# Designing a minibinder against a crystallin domain protein

The target is a beta/gamma crystallin 'Greek key' domain-containing protein from Polyangium jinanense, and the sequence shown may be just one domain of it.

Target sequence: MKAGWMGLVACSALGFAAQAQAQTCAYMFQGVNFGGEVLEVQDGDQVPAMGSWNNRVSSVKVAEKCELYVFDAVSYLGEDNRLGAPEIPDLGPWKNRISSYYCICSPGRARD

The binder is a helical miniprotein of 86 residues.

Starting binder sequence: MMSREEIERIFERMLERYGPGGSASDEALRRLVRERLEGVDDIDYFYPGFLMFFYRLKREGLLDEDERRFMRRLREAFKEVIAALQ

Backbone model:
């Protein structure tokens, strides 16, 4: 039996290495001076209610080229504040008031 | 779910139509907000899209005084209407 044929096997389906790595936008801390429990906030996070973290945030770190918008009521309805400094070791008047937030990062934007 | 860009486009058109001259009444703005929100499945996703648009334009200096007033009035209309839905 003289059948010469070559099976070509297609490579497995690779092409899906497109991982959209979520960029860290901020860290929230329950204690002042970045103490206590920590919550990582990713770029594009929209959090209308914080659950067990409600009114528990005392300090934050905000990544370069990112802005953390915080609100003192659920569903973004309260007073708002833009937290853009790289490190805020004591939220002062905003300590233990954050009830909703969103965080957004923009390459090469508005921040020094 | 609507993209962030689609949400921004909606508010861009509202600003163009109602922002110059500040002609819409507060009641008209509340009506526009109610109508806009009735088609929205997730208000907690949609409303921050407005805030992101407004705050970006304000930060970038792209709003004149009348447009800033309009956007603040629109924000108040959103807050009132959304609070009434809860």
């Amino acid at each position: 039996m003289k059948a010469g044929w070559m099976g070509l096997v297609a490579c497995s389906a690779l092409g899906f290495a497109a991982q959209a790595q979520a960029q860290t936008c901020a860290y929230m801390f329950q204690g002042v001076n970045f103490g206590g429990e920590v919550l990582e906030v990713q770029d594009g996070d929209q959090v209308p209610a914080m659950g067990s973290w409600n009114n528990r945030v005392s300090s934050v770190k905000v990544a370069e080229k990112c802005e953390l918008y915080v609100f003192d009521a659920v569903s973004y309805l309260g007073e708002d504040n833009r937290l853009g400094a790289p490190e805020i070791p004591d939220l002062g008047p905003w300590k233990n008031r954050i009830s909703s937030y969103y965080c957004i990062c923009s390459p090469g934007r508005a921040r020094d | 779910m609507m993209s962030r860009e689609e949400i921004e486009r909606i508010f861009e058109r509202m600003l163009e139509r109602y922002g110059p001259g500040g002609s819409a009444s507060d009641e008209a703005l509340r009506r526009l907000v109610r109508e806009r929100l009735e088609g929205v499945d997730d208000i907690d996703y949609f409303y921050p899209g407005f805030l992101m648009f407004f705050y970006r334009l304000k930060r970038e200096g792209l709003l004149d005084e009348d447009e800033r007033r309009f956007m603040r009035r629109l924000r108040e209309a959103f807050k009132e209407v959304i609070a009434a839905l809860q």

The site spans strands and loops of the target. The strands offer aromatic residues (Y69, F71, Y102), acidic ones (E67, D80) and Q46, while a loop supplies S75, Y76 and L77. All structures and outcomes here are computed predictions about the interface, not measurements. Each variant makes one or more swaps in the parent sequence, the best design up to that point.

1. What does R59F, in binder helix 3, do? It is expected to hurt greatly. R59 forms a salt bridge with target E67, though it also sits near the like-charged target R109. Phenylalanine cannot pair with an acid, which may be why the variant has no reliable placement on the target.

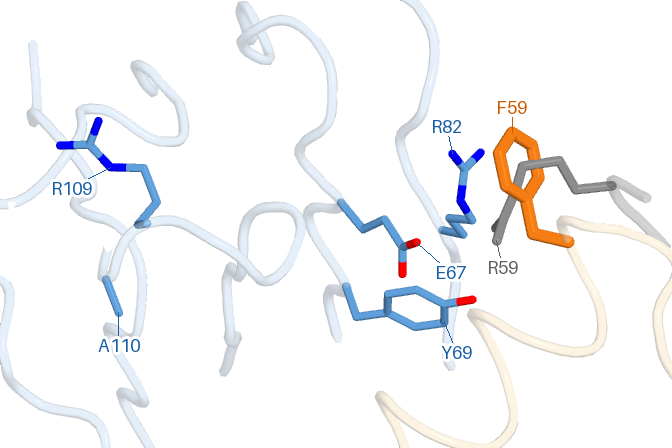
R59F is shown with the old side chain gray, the new one orange, and target E67, Y69, R82 and R109 blue. Each close-up shows one of several predicted models, with close polar atoms joined by dashes; the discussion ignores those that don't recur across predictions.

2. How do P48A, M52Q and E60R, all in helix 3, fare together? Predicted binding is greatly improved, and this becomes the parent sequence. A48 keeps proline's contact with target Y76 but gives up Q46. Q52 stays against target Y102 and trades Q46 for I104. R60 loses glutamate's salt bridge to target R109 and only grazes R111. Binder D44 and L51 gain packing against target S75 and Y76, respectively. A closer fit to that loop may explain the gain, but no single swap can take the credit.

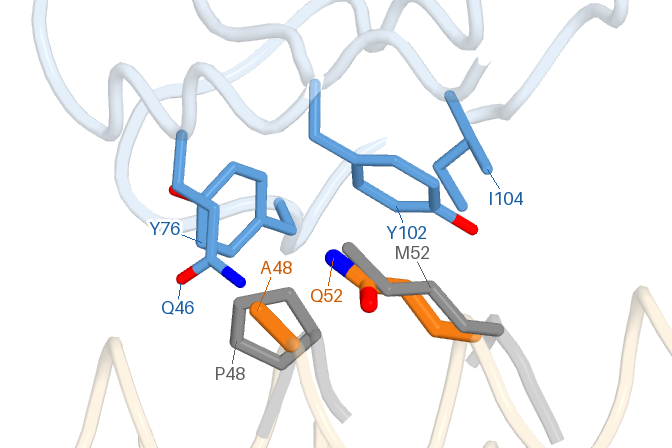
M52Q and P48A are shown with target Q46, Y76, Y102 and I104.

3. What follows from E8R in helix 1, Q52G in helix 3 and I82L in helix 4? The variant is predicted to bind far more weakly, and its position is uncertain. Binder E8 has no steady contact, but Q52 rests against target Y102 and I104, and I82 against target L77. Glycine removes a side chain and tends to loosen helices, making it a plausible but unproven cause.

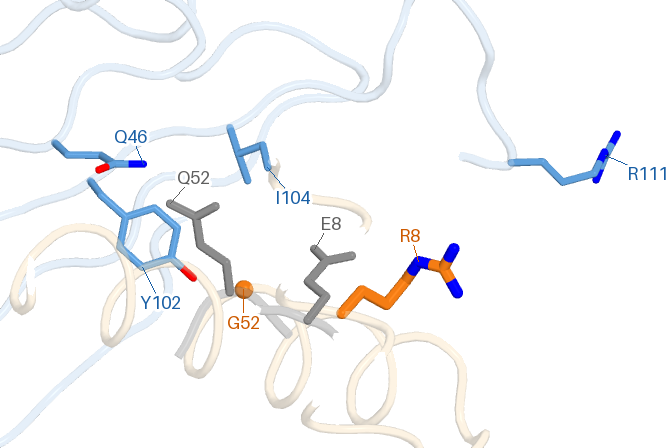
Q52G and E8R are shown with target Q46, Y102, I104 and R111.

4. What about I82K alone, in helix 4? It is computed to be highly unfavorable. A flexible, charged side chain replaces the hydrophobic partner of target L77, and no dependable complex emerges. This loop leucine probably needs a nonpolar neighbor.

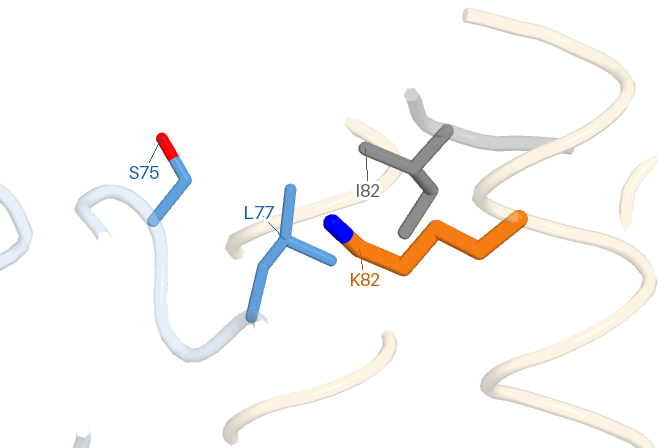
I82K is shown with target S75 and L77.

5. Does pairing R4M in helix 1 with R59F in helix 3 help or hurt? It is expected to hurt badly. Binder R4 only brushes target Q46, whereas R59 now has a hydrogen bond to target Y69 as well as its salt bridge to E67. The variant cannot be placed reliably, and the earlier result for R59F suggests that this swap could be enough to explain it.

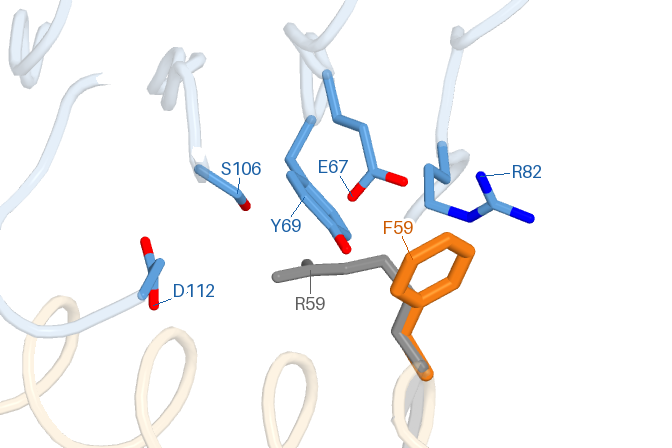
R59F is laid onto the parent's pose, with target E67, Y69 and R82.

6. What is the effect of R75Y, in helix 4? Predicted binding is sharply reduced. R75 forms a salt bridge with target D80, and with tyrosine there the binder finds no clear seat. Tyrosine can donate a hydrogen bond but has no positive charge, so the lost ion pair is the likely reason.

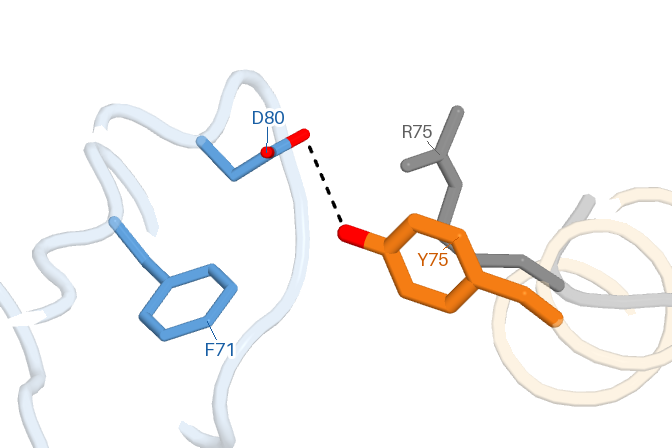
R75Y is shown with target F71 and D80.

7. How does the binder respond to R4A, Y47L and I82P, in helices 1, 3 and 4? It is predicted to bind much more weakly. In the parent, R4 skims target Q46, Y47 lies against target Y76, and I82 meets target L77. The variant's contacts are too uncertain to read. Losing the aromatic ring could matter, as could putting proline, which lacks a backbone hydrogen bond donor, into a helix.

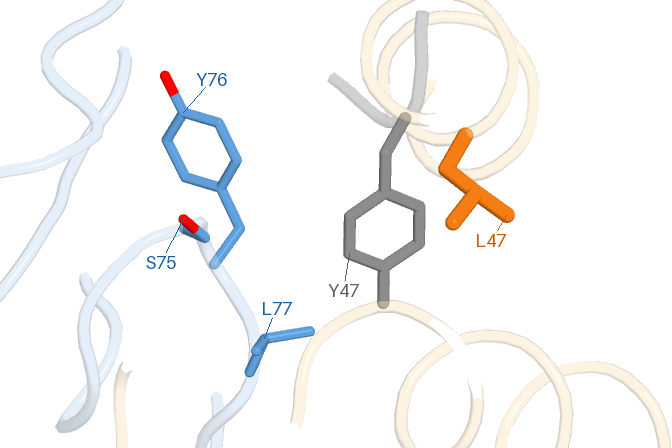
Y47L is laid onto the parent's pose, with target S75, Y76 and L77.

8. What happens with R59S, which puts a small polar residue in helix 3? It is computed to be strongly unfavorable. Arginine's links to target E67 and Y69 disappear, leaving serine in faint contact with target R82. Polarity alone seems insufficient without arginine's reach and charge.

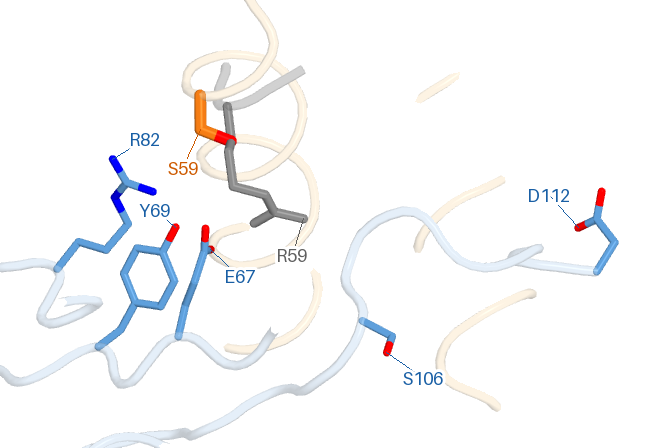
R59S is shown with target E67, Y69 and R82.

9. Where do Y47W and Q52L, both in helix 3, lead? Predicted binding is greatly reduced. The parent residues meet target Y76 and the Y102 and I104 patch, respectively, while the variant has no well-defined arrangement. Tryptophan may be too bulky, or branched leucine may fit less well than glutamine. Added hydrophobicity does not guarantee a better fit.

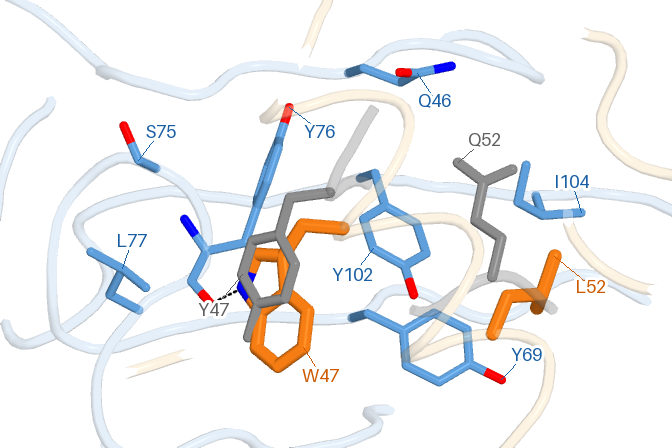
Y47W and Q52L are shown with target Y76, L77, Y102 and I104.

10. What comes of Y47L in helix 3 with I82M in helix 4? The pair is expected to hurt severely. Both positions face the target loop, at Y76 and L77, and the altered binder does not dock convincingly. Both new residues are hydrophobic, so shape may be the issue, whether the flat ring at 47 or the compact branch at 82.

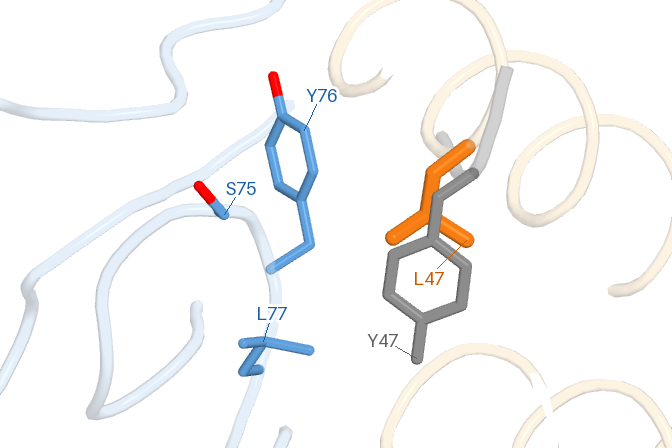
Y47L is shown with target S75, Y76 and L77.

11. How do R4L, Y47F and R75Q, in helices 1, 3 and 4, work out? The variant is predicted to bind far more weakly. L4 grazes target Q46 as arginine does, F47 retains the contact with target Y76, and binder A48 gains one with Q46. Q75, however, hardly reaches target D80. The missing salt bridge is the likeliest cause, in keeping with R75Y.

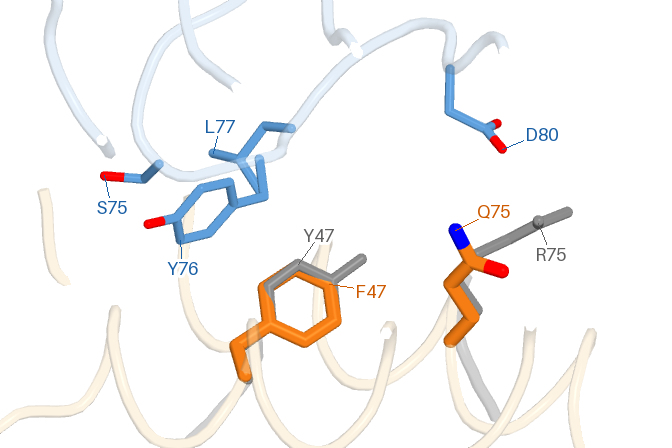
Y47F and R75Q are shown with target S75, Y76, L77 and D80.

12. What does Y55V do in helix 3? It is computed to be very unfavorable. Valine keeps tyrosine's contact with target Y69 and adds I104. The binder shifts, bringing its A48 against target Q46, and its R59 loses the hydrogen bond to Y69. The new contacts apparently cannot make up for the lost ring and hydrogen bond.

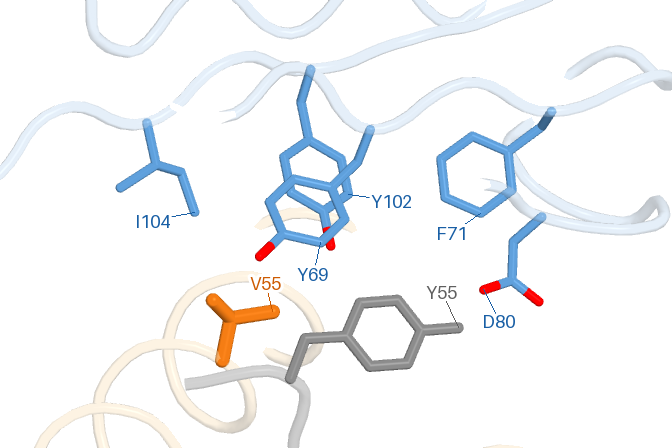
Y55V is shown with target Y69, F71, D80, Y102 and I104.

13. What if helix 3 carries Y47L and Q52E? Predicted binding is reduced by a wide margin, with no trustworthy placement. The ring facing target Y76 is gone, and a negative charge replaces the neutral amide beside target Y102 and I104. Burying that charge could be costly, but the two effects cannot be separated.

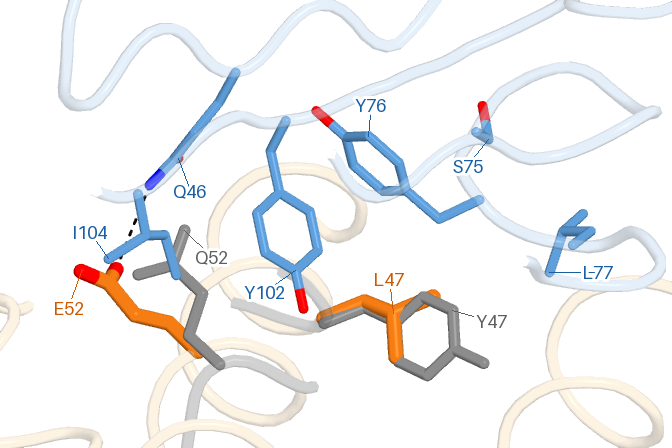
Q52E and Y47L are shown with target Q46, Y76, Y102 and I104.

14. How does R59V, in helix 3, compare with the parent? It is predicted to bind much more weakly. Valine can neither pair with target E67 nor hydrogen bond to Y69 through its side chain, and the complex is poorly defined. Aromatic, small polar and branched replacements all fall short here, pointing to a need for a long, positive side chain.

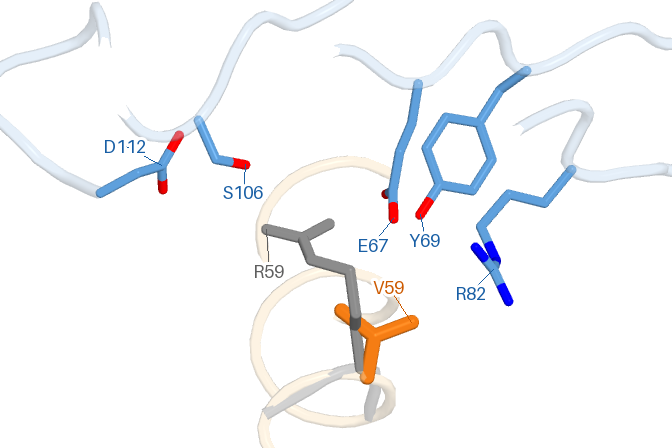
R59V is laid onto the parent's pose, with target E67, Y69 and R82.

15. What is the result of Y55F, in helix 3? It is expected to help, and the variant becomes the parent sequence. The ring keeps target Y69 and now also meets F71 and D80, perhaps settling better without its hydroxyl. The binder shifts, and its K79 loses a hydrogen bond to the backbone of target G78. Binder R56 reaches target G108, and binder E12 forms a salt bridge with target R109, although binder R9 brings a like charge close by.

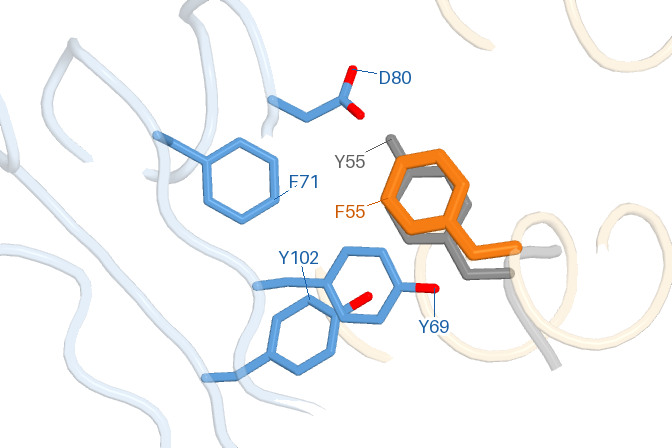
Y55F is shown with target Y69, F71, D80 and Y102.

16. What do R4L and E8D, both in helix 1, bring? Predicted binding is improved, and both swaps join the parent sequence. Position 4 exchanges glancing contacts with target I104 and S106 to G108 for one with Q46. The shorter D8 lets go of target R109. Binder E12 and R56 lose their recent contacts, but binder R9 is also no longer close to R109. Relief of that repulsion may contribute, though the contacts do not clearly explain the gain.

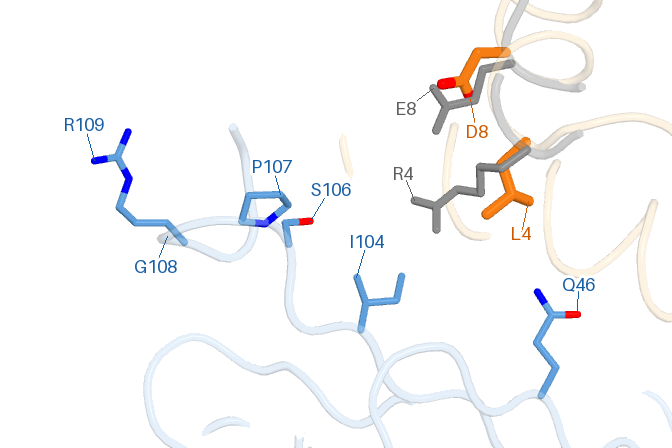
R4L and E8D are shown with target Q46, I104, S106, P107, G108 and R109.

17. How do D44M, F55R and R56Q, all in helix 3, turn out? They are computed to be highly unfavorable, so the parent sequence stays. Methionine cannot reproduce D44's hydrogen bond to target S75, and arginine puts a charge where F55 nestles against target Y69, F71 and D80. Binder R56 only skims target R111, so the other two swaps are likelier causes, though the variant has no reliable pose to inspect.

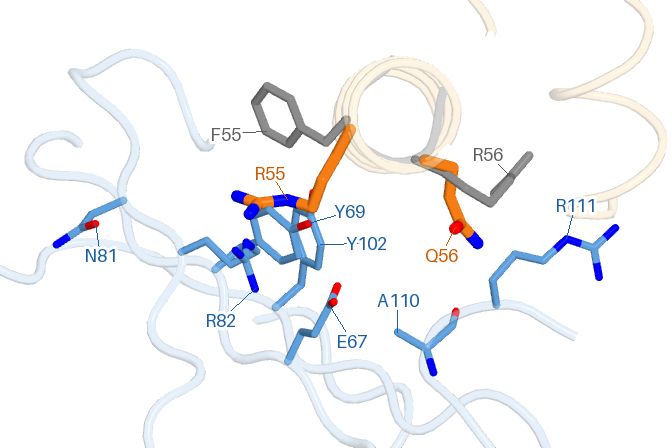
F55R and R56Q are laid onto the parent's pose, with target E67, Y69, R82, Y102 and R111.

The best design overall is variant 16, which carries R4L, E8D, P48A, M52Q, Y55F and E60R. It is predicted to bind far more tightly than the starting design, with a confidently modelled interface.

Final binder sequence: MMSLEEIDRIFERMLERYGPGGSASDEALRRLVRERLEGVDDIDYFYAGFLQFFFRLKRRGLLDEDERRFMRRLREAFKEVIAALQ

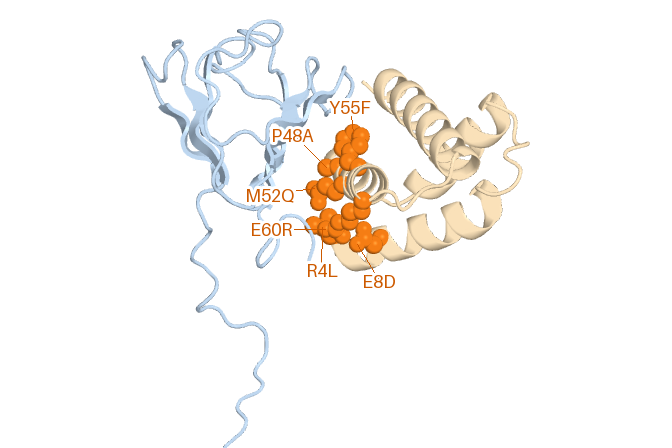
The whole final complex is shown with the target pale blue, the binder pale orange, and side chains that differ from the start as orange spheres.

The predictions favor a binder whose helices 3 and 4 cover the target's aromatic and nonpolar surface while pairing with its acids. Single swaps give the firmest support: arginine at binder position 59 for target E67 and Y69, arginine at 75 for target D80, phenylalanine over tyrosine or valine at 55 for target Y69 and F71, and isoleucine over lysine at 82 for target L77.

With less certainty, combined swaps favor binder D44 beside target S75, binder Y47 and a small A48 against target Y76, and a neutral binder Q52 against target Y102 and I104. Binder Y45, L51, K79 and Q86 also line the interface but are untested, while helix 1 appears not to need firm contact. The predictions argue against removing either salt-bridging arginine, shrinking the ring at 55 or charging position 82. More tentatively, they also disfavor leucine at 47, a charge at 52 or 55, and glycine or proline within the contacting helices.